Tuning an antibody against argininosuccinate synthase

The surface this antibody covers on argininosuccinate synthase from Actinomycetes consists mainly of a helix and neighboring strands. Valines give it a greasy character, while several arginines add positive charge. The binder is an antibody Fv, with a heavy chain (HC) and a light chain (LC).

Target sequence: MNDHPVHAVVTFDEGVPVAVDGETLTVPEAVRELNFRAGVVRSSLGSVALRVARTAIRGGSGEVDITLLEGRVVGIVARSEESLYDFAS

Starting antibody: VH: QVQLVQSGAEVKKPGSSVKVSCKASGGTSSISFTHWVRQAPGQGLEWMGEIFTVIGKTDYNQRFKGRVTITADESTSTAYMELSSLRSEDTAVYYCARGNINEAAFGMSIWGQGTLVTVSS VL: DIVMTQTPLSLSVTPGQPASISCRSSQSLLDIFGFINLHWYLQKPGQSPQLLIYEASNRASGVPDRFSGSGSGTDFTLKISRVEAEDVGVYYCMQDLQPPYTFGQGTKLEIK

Modelled complex:
């Protein structure tokens, strides 16, 4: 478990994570990548992080910068594309 | 450890607005959602909306057709729900509830004590 | 909107006997990450709701082990192995898969 912040930028397409830091991944691969960066194994952290990020972008498309620290999600910055599916919040 | 304390009961006239506050004590800066849920007398629970406090993103139950506004003030750890154009059927207890994403995933694990809002002429 | 249907709407139970409450959703509550977005709440008389079970089967902190949840997809069950007087109240299932989040109608549990 890392004792310093780690970042990952997850790309979502219609609510599905499709890349981490620009590298195309499946959902299971993205979960493992987030766990790997956080220094954990066989943890729900990656899945929780992706669920939070998906919620932050309302199941849409765009990028979410996730910050992990000591096995916890500590930061979320969402950048929605807001192209073809703009809904009032 | 975290407690949610809501503002006191209110009596309102039809057509007016009410703003209910929900203050978190315990000093959490963790990522959380604050939900608003209401309960009419003798009735079930109805979700009104939520705010993802770290980014200020809101989502509303469309049943309220834009009458609900949810905001948060991170400097005071307080969330607010404002319901406008009040009707007699808006008489209910209004609850705030919070989900701690790092402990119980999005469940509403912490609830305020409720605020009775009575709408009568 | 996802419709949540509870049965029964009312239960009257002798202390020490089991109780079972069913909840059905109009669509699957399993998300792409493998979470089941189904939760159970208890509202005791005169109190706020309290989280009882999260993600179908996990007991919230401080909840006695006589409470258990099960189910997948669209059919969910809350069980109380031995009902006690403190268990009286209204039980609600709730989905948070997608907004608007919705509750079942509630099941009132009373002690005979």
């Amino acid at each position: 478990m890392n004792d310093h912040p780690v970042h990952a930028v997850v790309t979502f397409d219609e609510g599905v994570p499709v890349a981490v830091d620009g590298e195309t991944l499946t959902v299971p691969e993205a979960v493992r990548e987030l766990n790997f960066r956080a220094g954990v194994v066989r943890s729900s952290l990656g899945s929780v992080a992706l669920r939070v990020a998906r919620t932050a972008i309302r199941g849409g498309s765009g990028e979410v910068d996730i910050t992990l620290l000591e096995g916890r999600v500590v930061g979320i910055v969402a950048r929605s594309e807001e192209s073809l599916y703009d809904f009032a919040s | 450890q975290v407690q949610l304390v809501q503002s006191g009961a209110e009596v309102k006239k039809p057509g007016s607005s009410v703003k209910v506050s929900c203050k978190a004590s315990g000093g959490t800066s963790s990522i959380s959602f604050t939900h608003w849920v209401r309960q009419a007398p003798g009735q079930g629970l109805e979700w009104m909306g939520e705010i993802f406090t770290v980014i200020g993103k809101t989502d509303y139950n469309q049943r309220f057709k834009g009458r609900v506004t949810i905001t948060a003030d991170e400097s005071t750890s307080t969330a607010y729900m404002e319901l406008s154009s009040l009707r007699s059927e808006d008489t209910a207890v209004y609850y705030c509830a919070r989900g701690n994403i790092n402990e119980a995933a999005f469940g509403m694990s912490i609830w305020g004590q409720g605020t009775l809002v009575t709408v009568s002429s | 909107d996802i419709v949540m249907t509870q049965t029964p709407l009312s239960l009257s139970v002798t202390p020490g006997q089991p109780a079972s409450i069913s909840c059905r959703s109009s669509q699957s509550l399993l998300d792409i990450f493998g979470f089941i977005n189904l939760h159970w709440y208890l509202q005791k008389p005169g109190q706020s709701p309290q989280l009882l079970i999260y993600e179908a089967s996990n007991r919230a902190s401080g909840v006695p082990d006589r409470f258990s949840g099960s189910g997948s997809g669209t059919d969910f069950t809350l069980k109380i192995s031995r009902v006690e007087a403190e268990d009286v109240g209204v039980y609600y299932c709730m989905q948070d898969l997608q907004p608007p989040y919705t509750f079942g109608q509630g099941t009132k549990l009373e002690i005979k």

All structures and outcomes here are a model's predictions, plausible but untested by experiment. Numbering runs sequentially along each chain, without an antibody numbering scheme. Antibody residues are marked HC or LC, and unmarked residues belong to the target. Each mutant is built on and compared with the template, the best design so far.

1. Q: What do the replacements HC I101F, HC F106L and LC F35W do together? A: The mutant scores below the template. In CDR-H3, HC Phe101 gives up Val52 and reaches Leu45, Val48 and Arg72, while HC Leu106 keeps Arg51 but also loses Val52. In CDR-L1, LC Trp35 leaves Ser47, Val48 and Arg51 for Ser44. The bulkier rings may push the loops out of their fit against the helix.

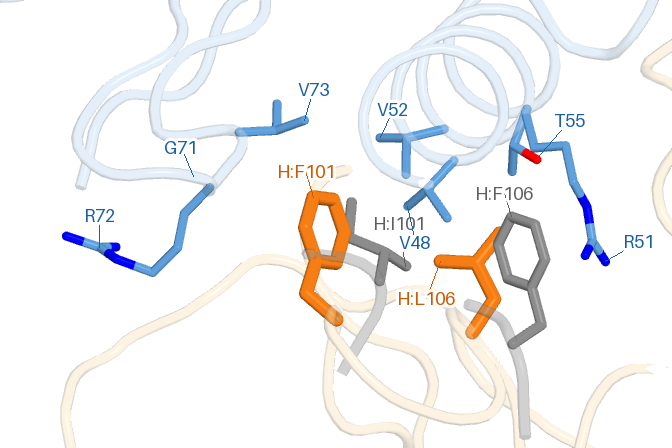
HC I101F and HC F106L near Val48, Arg51, Val52 and Val73, with the old binder laid onto the new pose, old side chains gray, new ones orange and target residues blue. Throughout, dashed lines are the polar contacts of just the one model drawn; the description keeps to bonds found in a majority of the models.

2. Q: How do HC V54T and HC K57R fare in CDR-H2? A: The pair is computed to be favorable and enters the template. HC Thr54, like the valine, has no lasting target contact. HC Arg57 does what the lysine did, hydrogen bonding to the Ala56 backbone and lying against Arg58 despite their like charges. The contacts leave the gain unexplained.

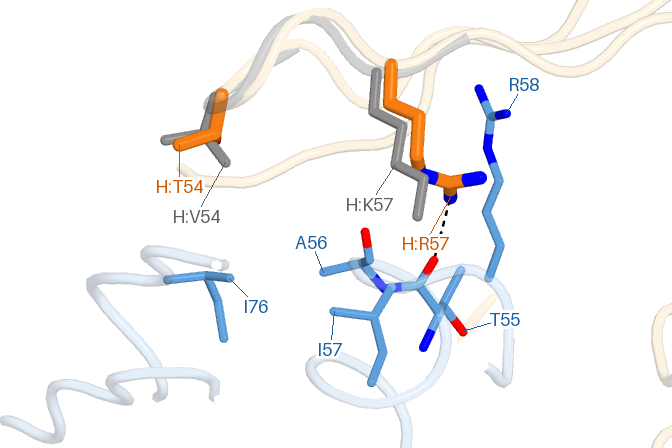
HC K57R and HC V54T with the target's Thr55, Ala56, Arg58 and Ile76.

3. Q: What happens with LC N37L in CDR-L1? A: It scores about level with the template and is not kept. Leucine cannot make the asparagine's hydrogen bond to Arg51 and rests against it instead. Meanwhile, LC Asp96 gains a salt bridge to that arginine, which may offset the loss.

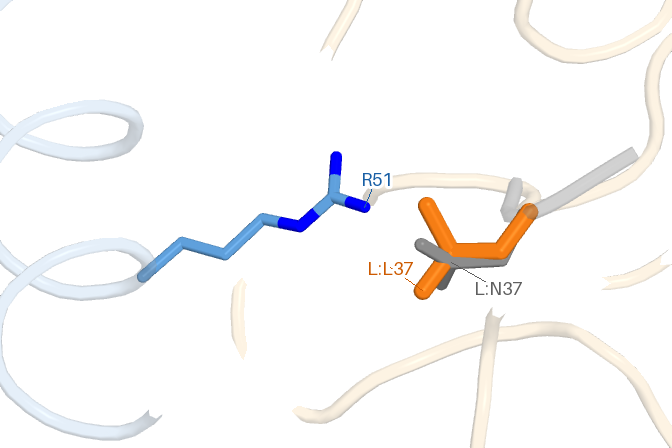
LC N37L beside the target's Arg51.

4. Q: What about HC N102Y with LC F33G? A: These are expected to hurt greatly. In the template, HC Asn102 touches Arg72 and hydrogen bonds to the Val73 backbone, while LC Phe33 nestles among Pro17, Val27, Leu50, Arg51 and Arg54. Glycine has no side chain to fill that space, and tyrosine is much larger than asparagine. Either could matter, but the mutant cannot be placed reliably on the target, so its contacts are unknown.

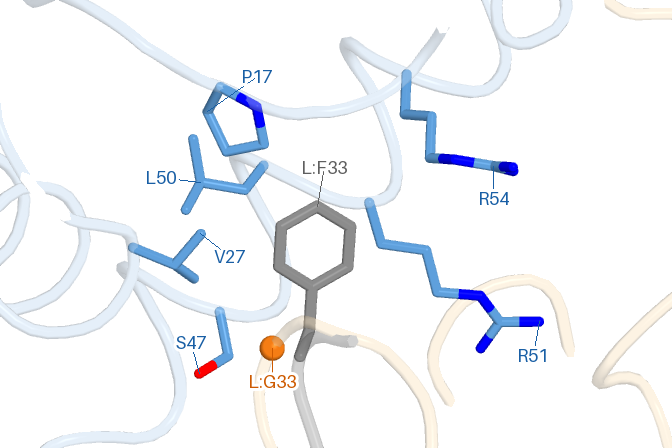
LC F33G with the target's Pro17, Val27, Leu50, Arg51 and Arg54.

5. Q: How does the combination of HC F33I, HC A105G and LC P99R compare? A: It scores above the template and takes its place. In CDR-H1, HC Ile33 only grazes Thr55, where the phenylalanine packed. HC Gly105 now brushes Arg51, and LC Arg99 brushes Thr55 and Arg58. A new salt bridge from LC Asp31 to Arg51 may contribute, though no single replacement can take credit.

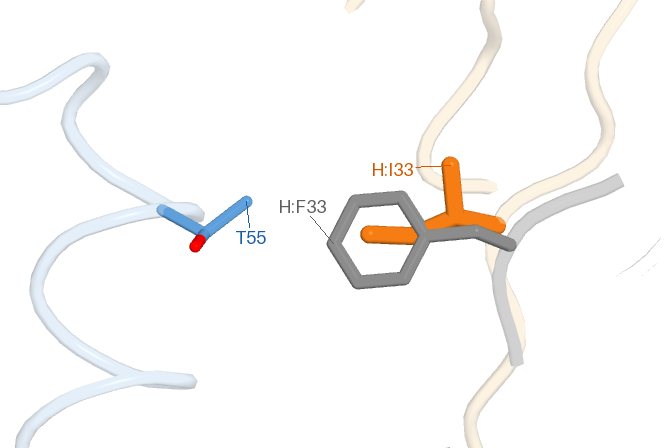
HC F33I beside the target's Thr55.

6. Q: What is the effect of LC D96S in CDR-L3? A: It is expected to help, and is carried forward. The aspartate makes only glancing contact with Arg51, and the serine has no stable target partner. HC Phe106 also loses Val52. These contacts do not explain the gain, though shedding a poorly paired charge could make it easier to strip water from the interface.

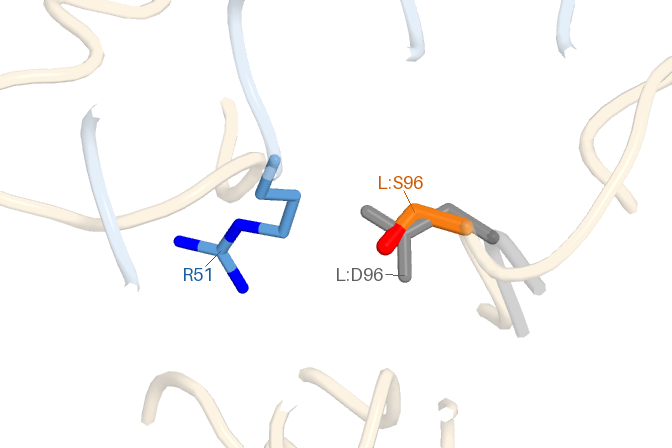
LC D96S with the target's Arg51.

7. Q: Where do HC R57N, HC N100Q and HC G105V leave the design? A: It scores far below the template. HC Asn57 retains the Ala56 backbone hydrogen bond and the contact with Arg58, but HC Asp59 loses its salt bridge to Arg58. In CDR-H3, HC Gln100 and HC Val105 give up faint contacts with Arg72 and Arg51, respectively. The broken bridge is one possible cause, and reduced loop flexibility without glycine is another.

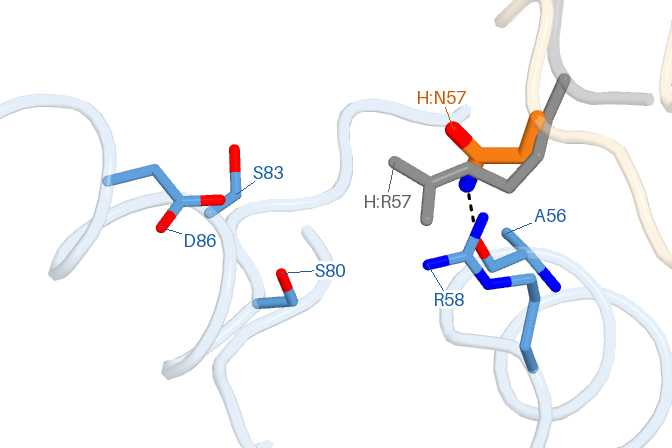
HC R57N with the target's Ala56, Arg58, Ser80, Ser83 and Asp86.

8. Q: What follows from HC E103R, HC F106L and LC F35D? A: The set is computed to be strongly unfavorable. Reversing the charge of HC Glu103 removes its salt bridge to Arg72, and HC Leu106 keeps Arg51 but loses Thr55. LC Asp35 gains a hydrogen bond to Ser47 and a salt bridge to Arg51 while giving up Val48. The new polar contacts apparently cannot repay the losses.

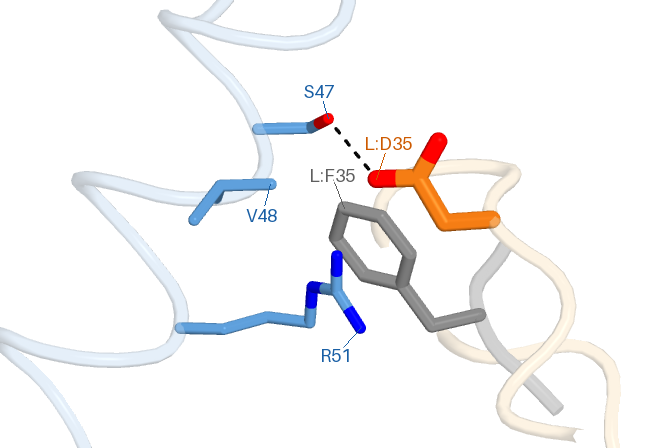
LC F35D with the target's Ser47, Val48 and Arg51.

9. Q: How do HC I55R, HC D59E and LC F35V perform? A: Together they are expected to hurt badly. HC Arg55 trades packing on Ala56 for a slight touch of Asp86, while HC Glu59 preserves the bridge to Arg58. The small LC Val35 loses Val48 and scarcely reaches Ser47 and Arg51. Poorer helix coverage may be responsible, along with the loss of the HC Thr58 backbone hydrogen bond to Arg58 and the HC Glu103 bridge to Arg72.

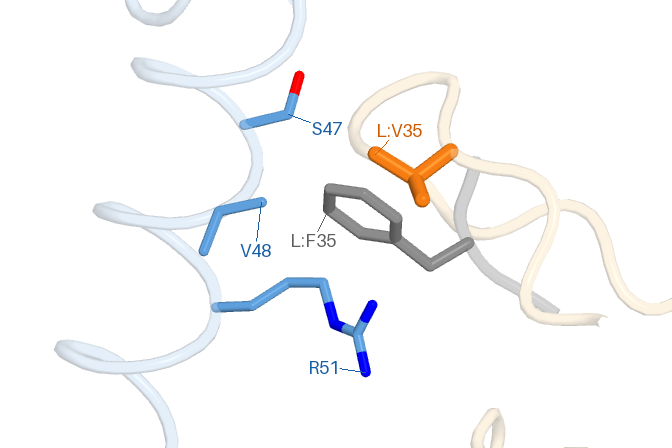
LC F35V near the target's Ser47, Val48 and Arg51.

10. Q: What does HC I101L do in CDR-H3? A: It is computed to be roughly neutral, so the template stands. Leucine rests on Val52 as isoleucine does, although HC Phe52 loses its own contact with that valine. The position seems to accept either of these equally sized aliphatic side chains.

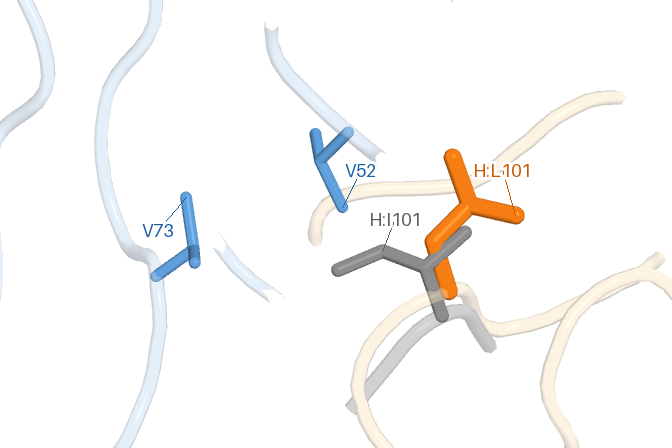
HC I101L with the target's Val52 and Val73.

11. Q: What comes of pairing HC T54V with LC F35H? A: This mutant scores below the template. Neither HC Thr54 nor HC Val54 holds a steady target contact. LC His35 packs against Ser47 and Arg51 and hydrogen bonds to both, but misses Val48. A polar ring may suit this spot less well, though the heavy chain reversion could share the blame.

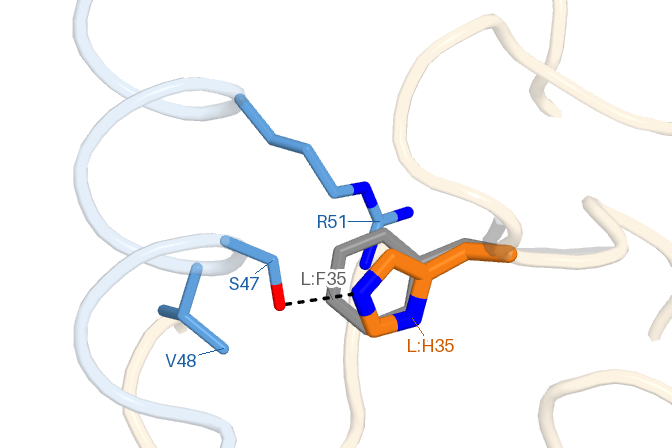
LC F35H beside the target's Ser47, Val48 and Arg51.

12. Q: How does the design respond to HC I31L, HC F52Y and LC F35Y? A: The result is computed to be highly unfavorable. Along the target strand, HC Leu31 keeps Val73 and Val74 but swaps Gly75 for Ile76. HC Tyr52 loses Ala56, and LC Tyr35 hydrogen bonds to Ser47 but loses Val48. Each change looks conservative, yet the added hydroxyls may sit poorly against this greasy helix.

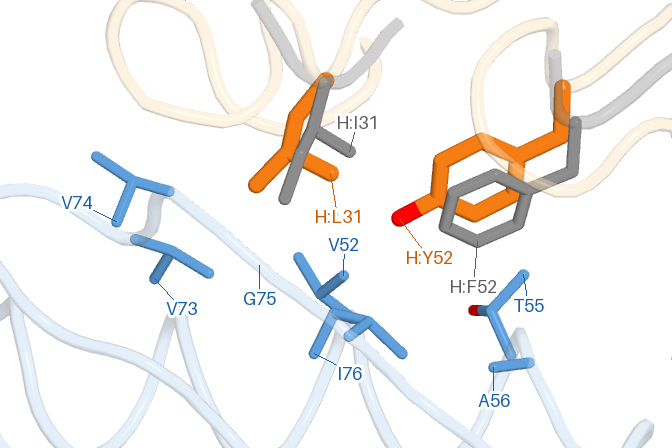
HC I31L and HC F52Y with the target's Val52, Thr55, Ala56 and Val73 through Ile76.

13. Q: What do HC N102E and LC F35Q bring? A: They are expected to hurt severely. HC Glu102 forms a salt bridge to Arg72, but HC Glu103 loses its own, so the bridge merely changes hands. Gone too are the asparagine's packing and backbone hydrogen bond at Val73. LC Gln35 keeps only Arg51 of the ring's partners. The fit to both strand and helix seems to suffer.

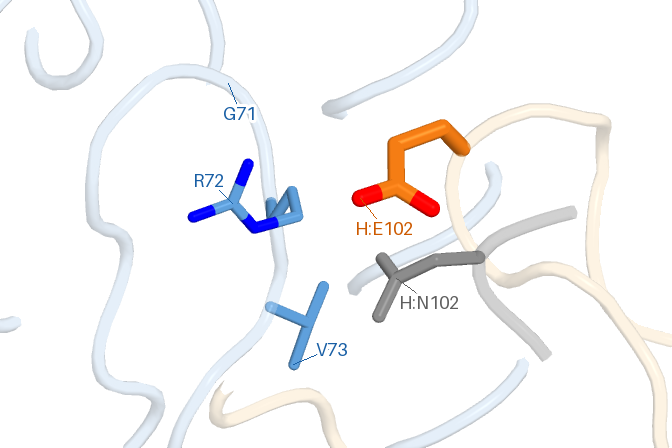
HC N102E with the target's Gly71, Arg72 and Val73.

14. Q: How does HC G107A fare in CDR-H3? A: It scores about the same as the template and is left out. Neither residue makes lasting contact with the target, and the loop appears to have room for an extra methyl group.

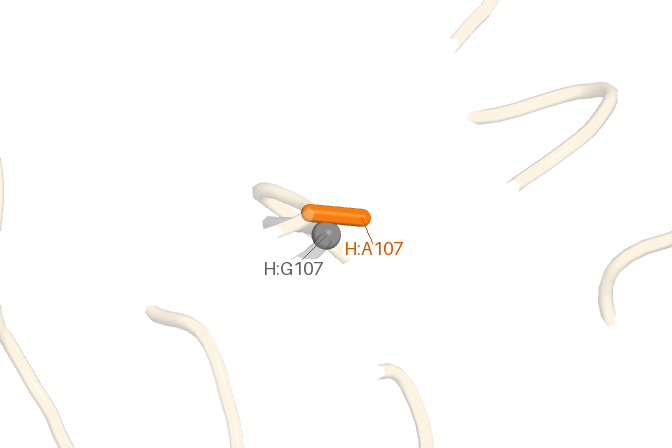
HC G107A, with no target residue close enough to be drawn.

15. Q: What is the outcome of HC I33D in CDR-H1? A: It is computed to be unfavorable. The isoleucine's light touch on Thr55 disappears, and the aspartate finds no target partner, although HC Ile55 picks up Ile76. So little contact is lost that the cost may lie in placing an unpaired charge near the interface.

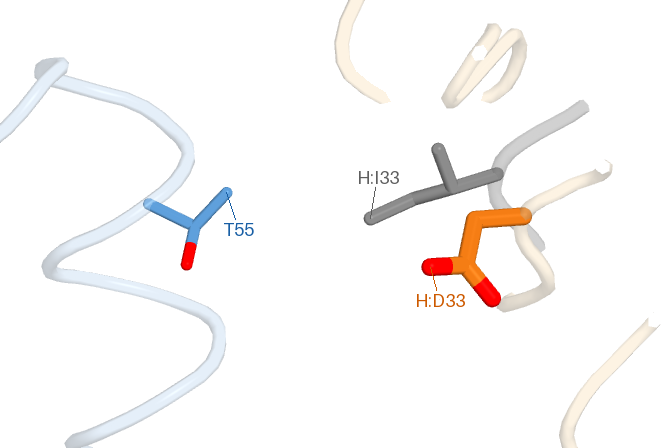
HC I33D with the target's Thr55.

16. Q: And what about HC I101T? A: This replacement scores below the template. Threonine still touches Val52, so a change of partner does not account for it. Since leucine is tolerated here, the likely problem is a smaller, more polar side chain facing a hydrophobic valine.

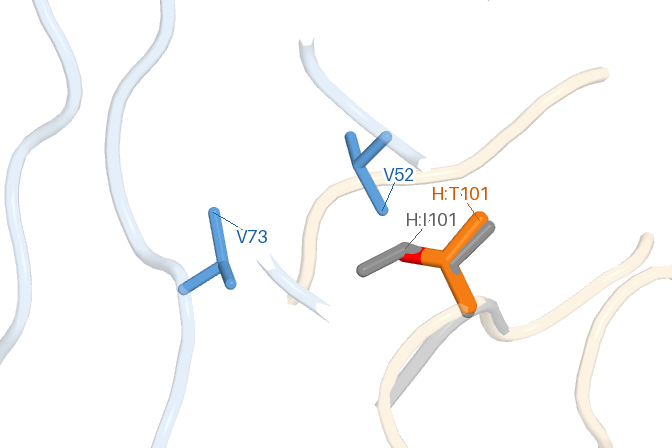
HC I101T near the target's Val52 and Val73.

17. Q: What results from HC I55V, HC I101L and HC S109D? A: The trio is expected to help, and joins the template. In CDR-H2, HC Val55 keeps Ala56 and adds Ile76. HC Leu101 stays on Val52, which HC Phe52 again loses, and HC Asp109, like the serine, has no stable target contact. Because HC I101L alone is neutral, the gain probably comes from the other replacements or from the combination.

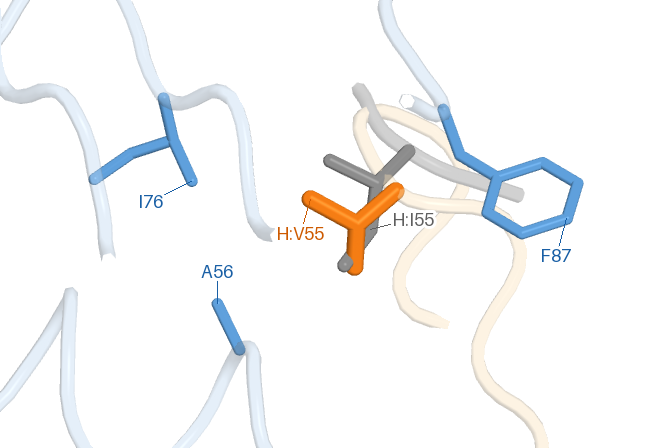
HC I55V with the target's Ala56, Ile76 and Phe87.

18. Q: How do HC I33V, HC F106D and LC F35N compare? A: The mutant scores far below the template. HC Val33 loses a marginal contact with Thr55. HC Asp106 gives up the ring's packing on Arg51 and Thr55 without forming a salt bridge, and LC Asn35 leaves Ser47 and Val48 and only skims Arg51. Stripping two rings from around that arginine plausibly drives the drop.

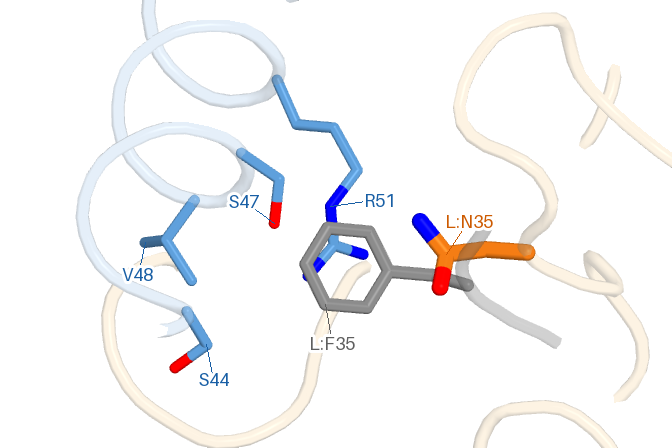
LC F35N with the target's Ser44, Ser47, Val48 and Arg51.

The best design overall is mutant 17, which scores far above the starting antibody and has a confidently predicted interface. It carries F33I, V54T, I55V, K57R, I101L, A105G and S109D in the HC, and D96S and P99R in the LC.

Final antibody: VH: QVQLVQSGAEVKKPGSSVKVSCKASGGTSSISITHWVRQAPGQGLEWMGEIFTTVGRTDYNQRFKGRVTITADESTSTAYMELSSLRSEDTAVYYCARGNLNEAGFGMDIWGQGTLVTVSS VL: DIVMTQTPLSLSVTPGQPASISCRSSQSLLDIFGFINLHWYLQKPGQSPQLLIYEASNRASGVPDRFSGSGSGTDFTLKISRVEAEDVGVYYCMQSLQRPYTFGQGTKLEIK

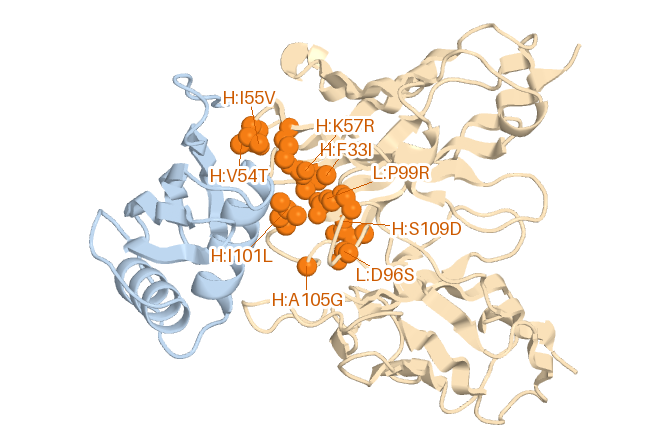
The whole final complex, with the target pale blue, the binder pale orange and side chains that differ from the start as orange spheres.

On this target, the predictions favor a cluster of phenylalanines around Arg51, whose long side chain offers a surface for packing as well as a charge. LC Phe33 also reaches Pro17, Val27, Leu50 and Arg54, LC Phe35 covers Ser47 and Val48, and HC Phe106 covers Thr55. Every mutant that alters one of these rings scores below its template, though always with other replacements alongside.

Nearby, the predictions favor hydrophobic side chains: HC Ile101 or Leu101 on Val52, HC Val55 on Ala56 and Ile76, HC Phe52 on Thr55 and Ala56, HC Ile31 on Val73 and Val74, and LC Ile32 on Val16. The favored polar contacts are specific. HC Asn102 hydrogen bonds to the Val73 backbone, HC Arg57 now to the Thr55 backbone, and HC Thr58 to Arg58. The acids LC Glu55, HC Asp59 and HC Glu103 pair with Arg51, Arg58 and Arg72, respectively.

The predictions argue against trading ring packing for new polar contacts, breaking the bridges to Arg58 and Arg72, making HC position 101 polar, or leaving a poorly paired aspartate at HC position 33 or LC position 96.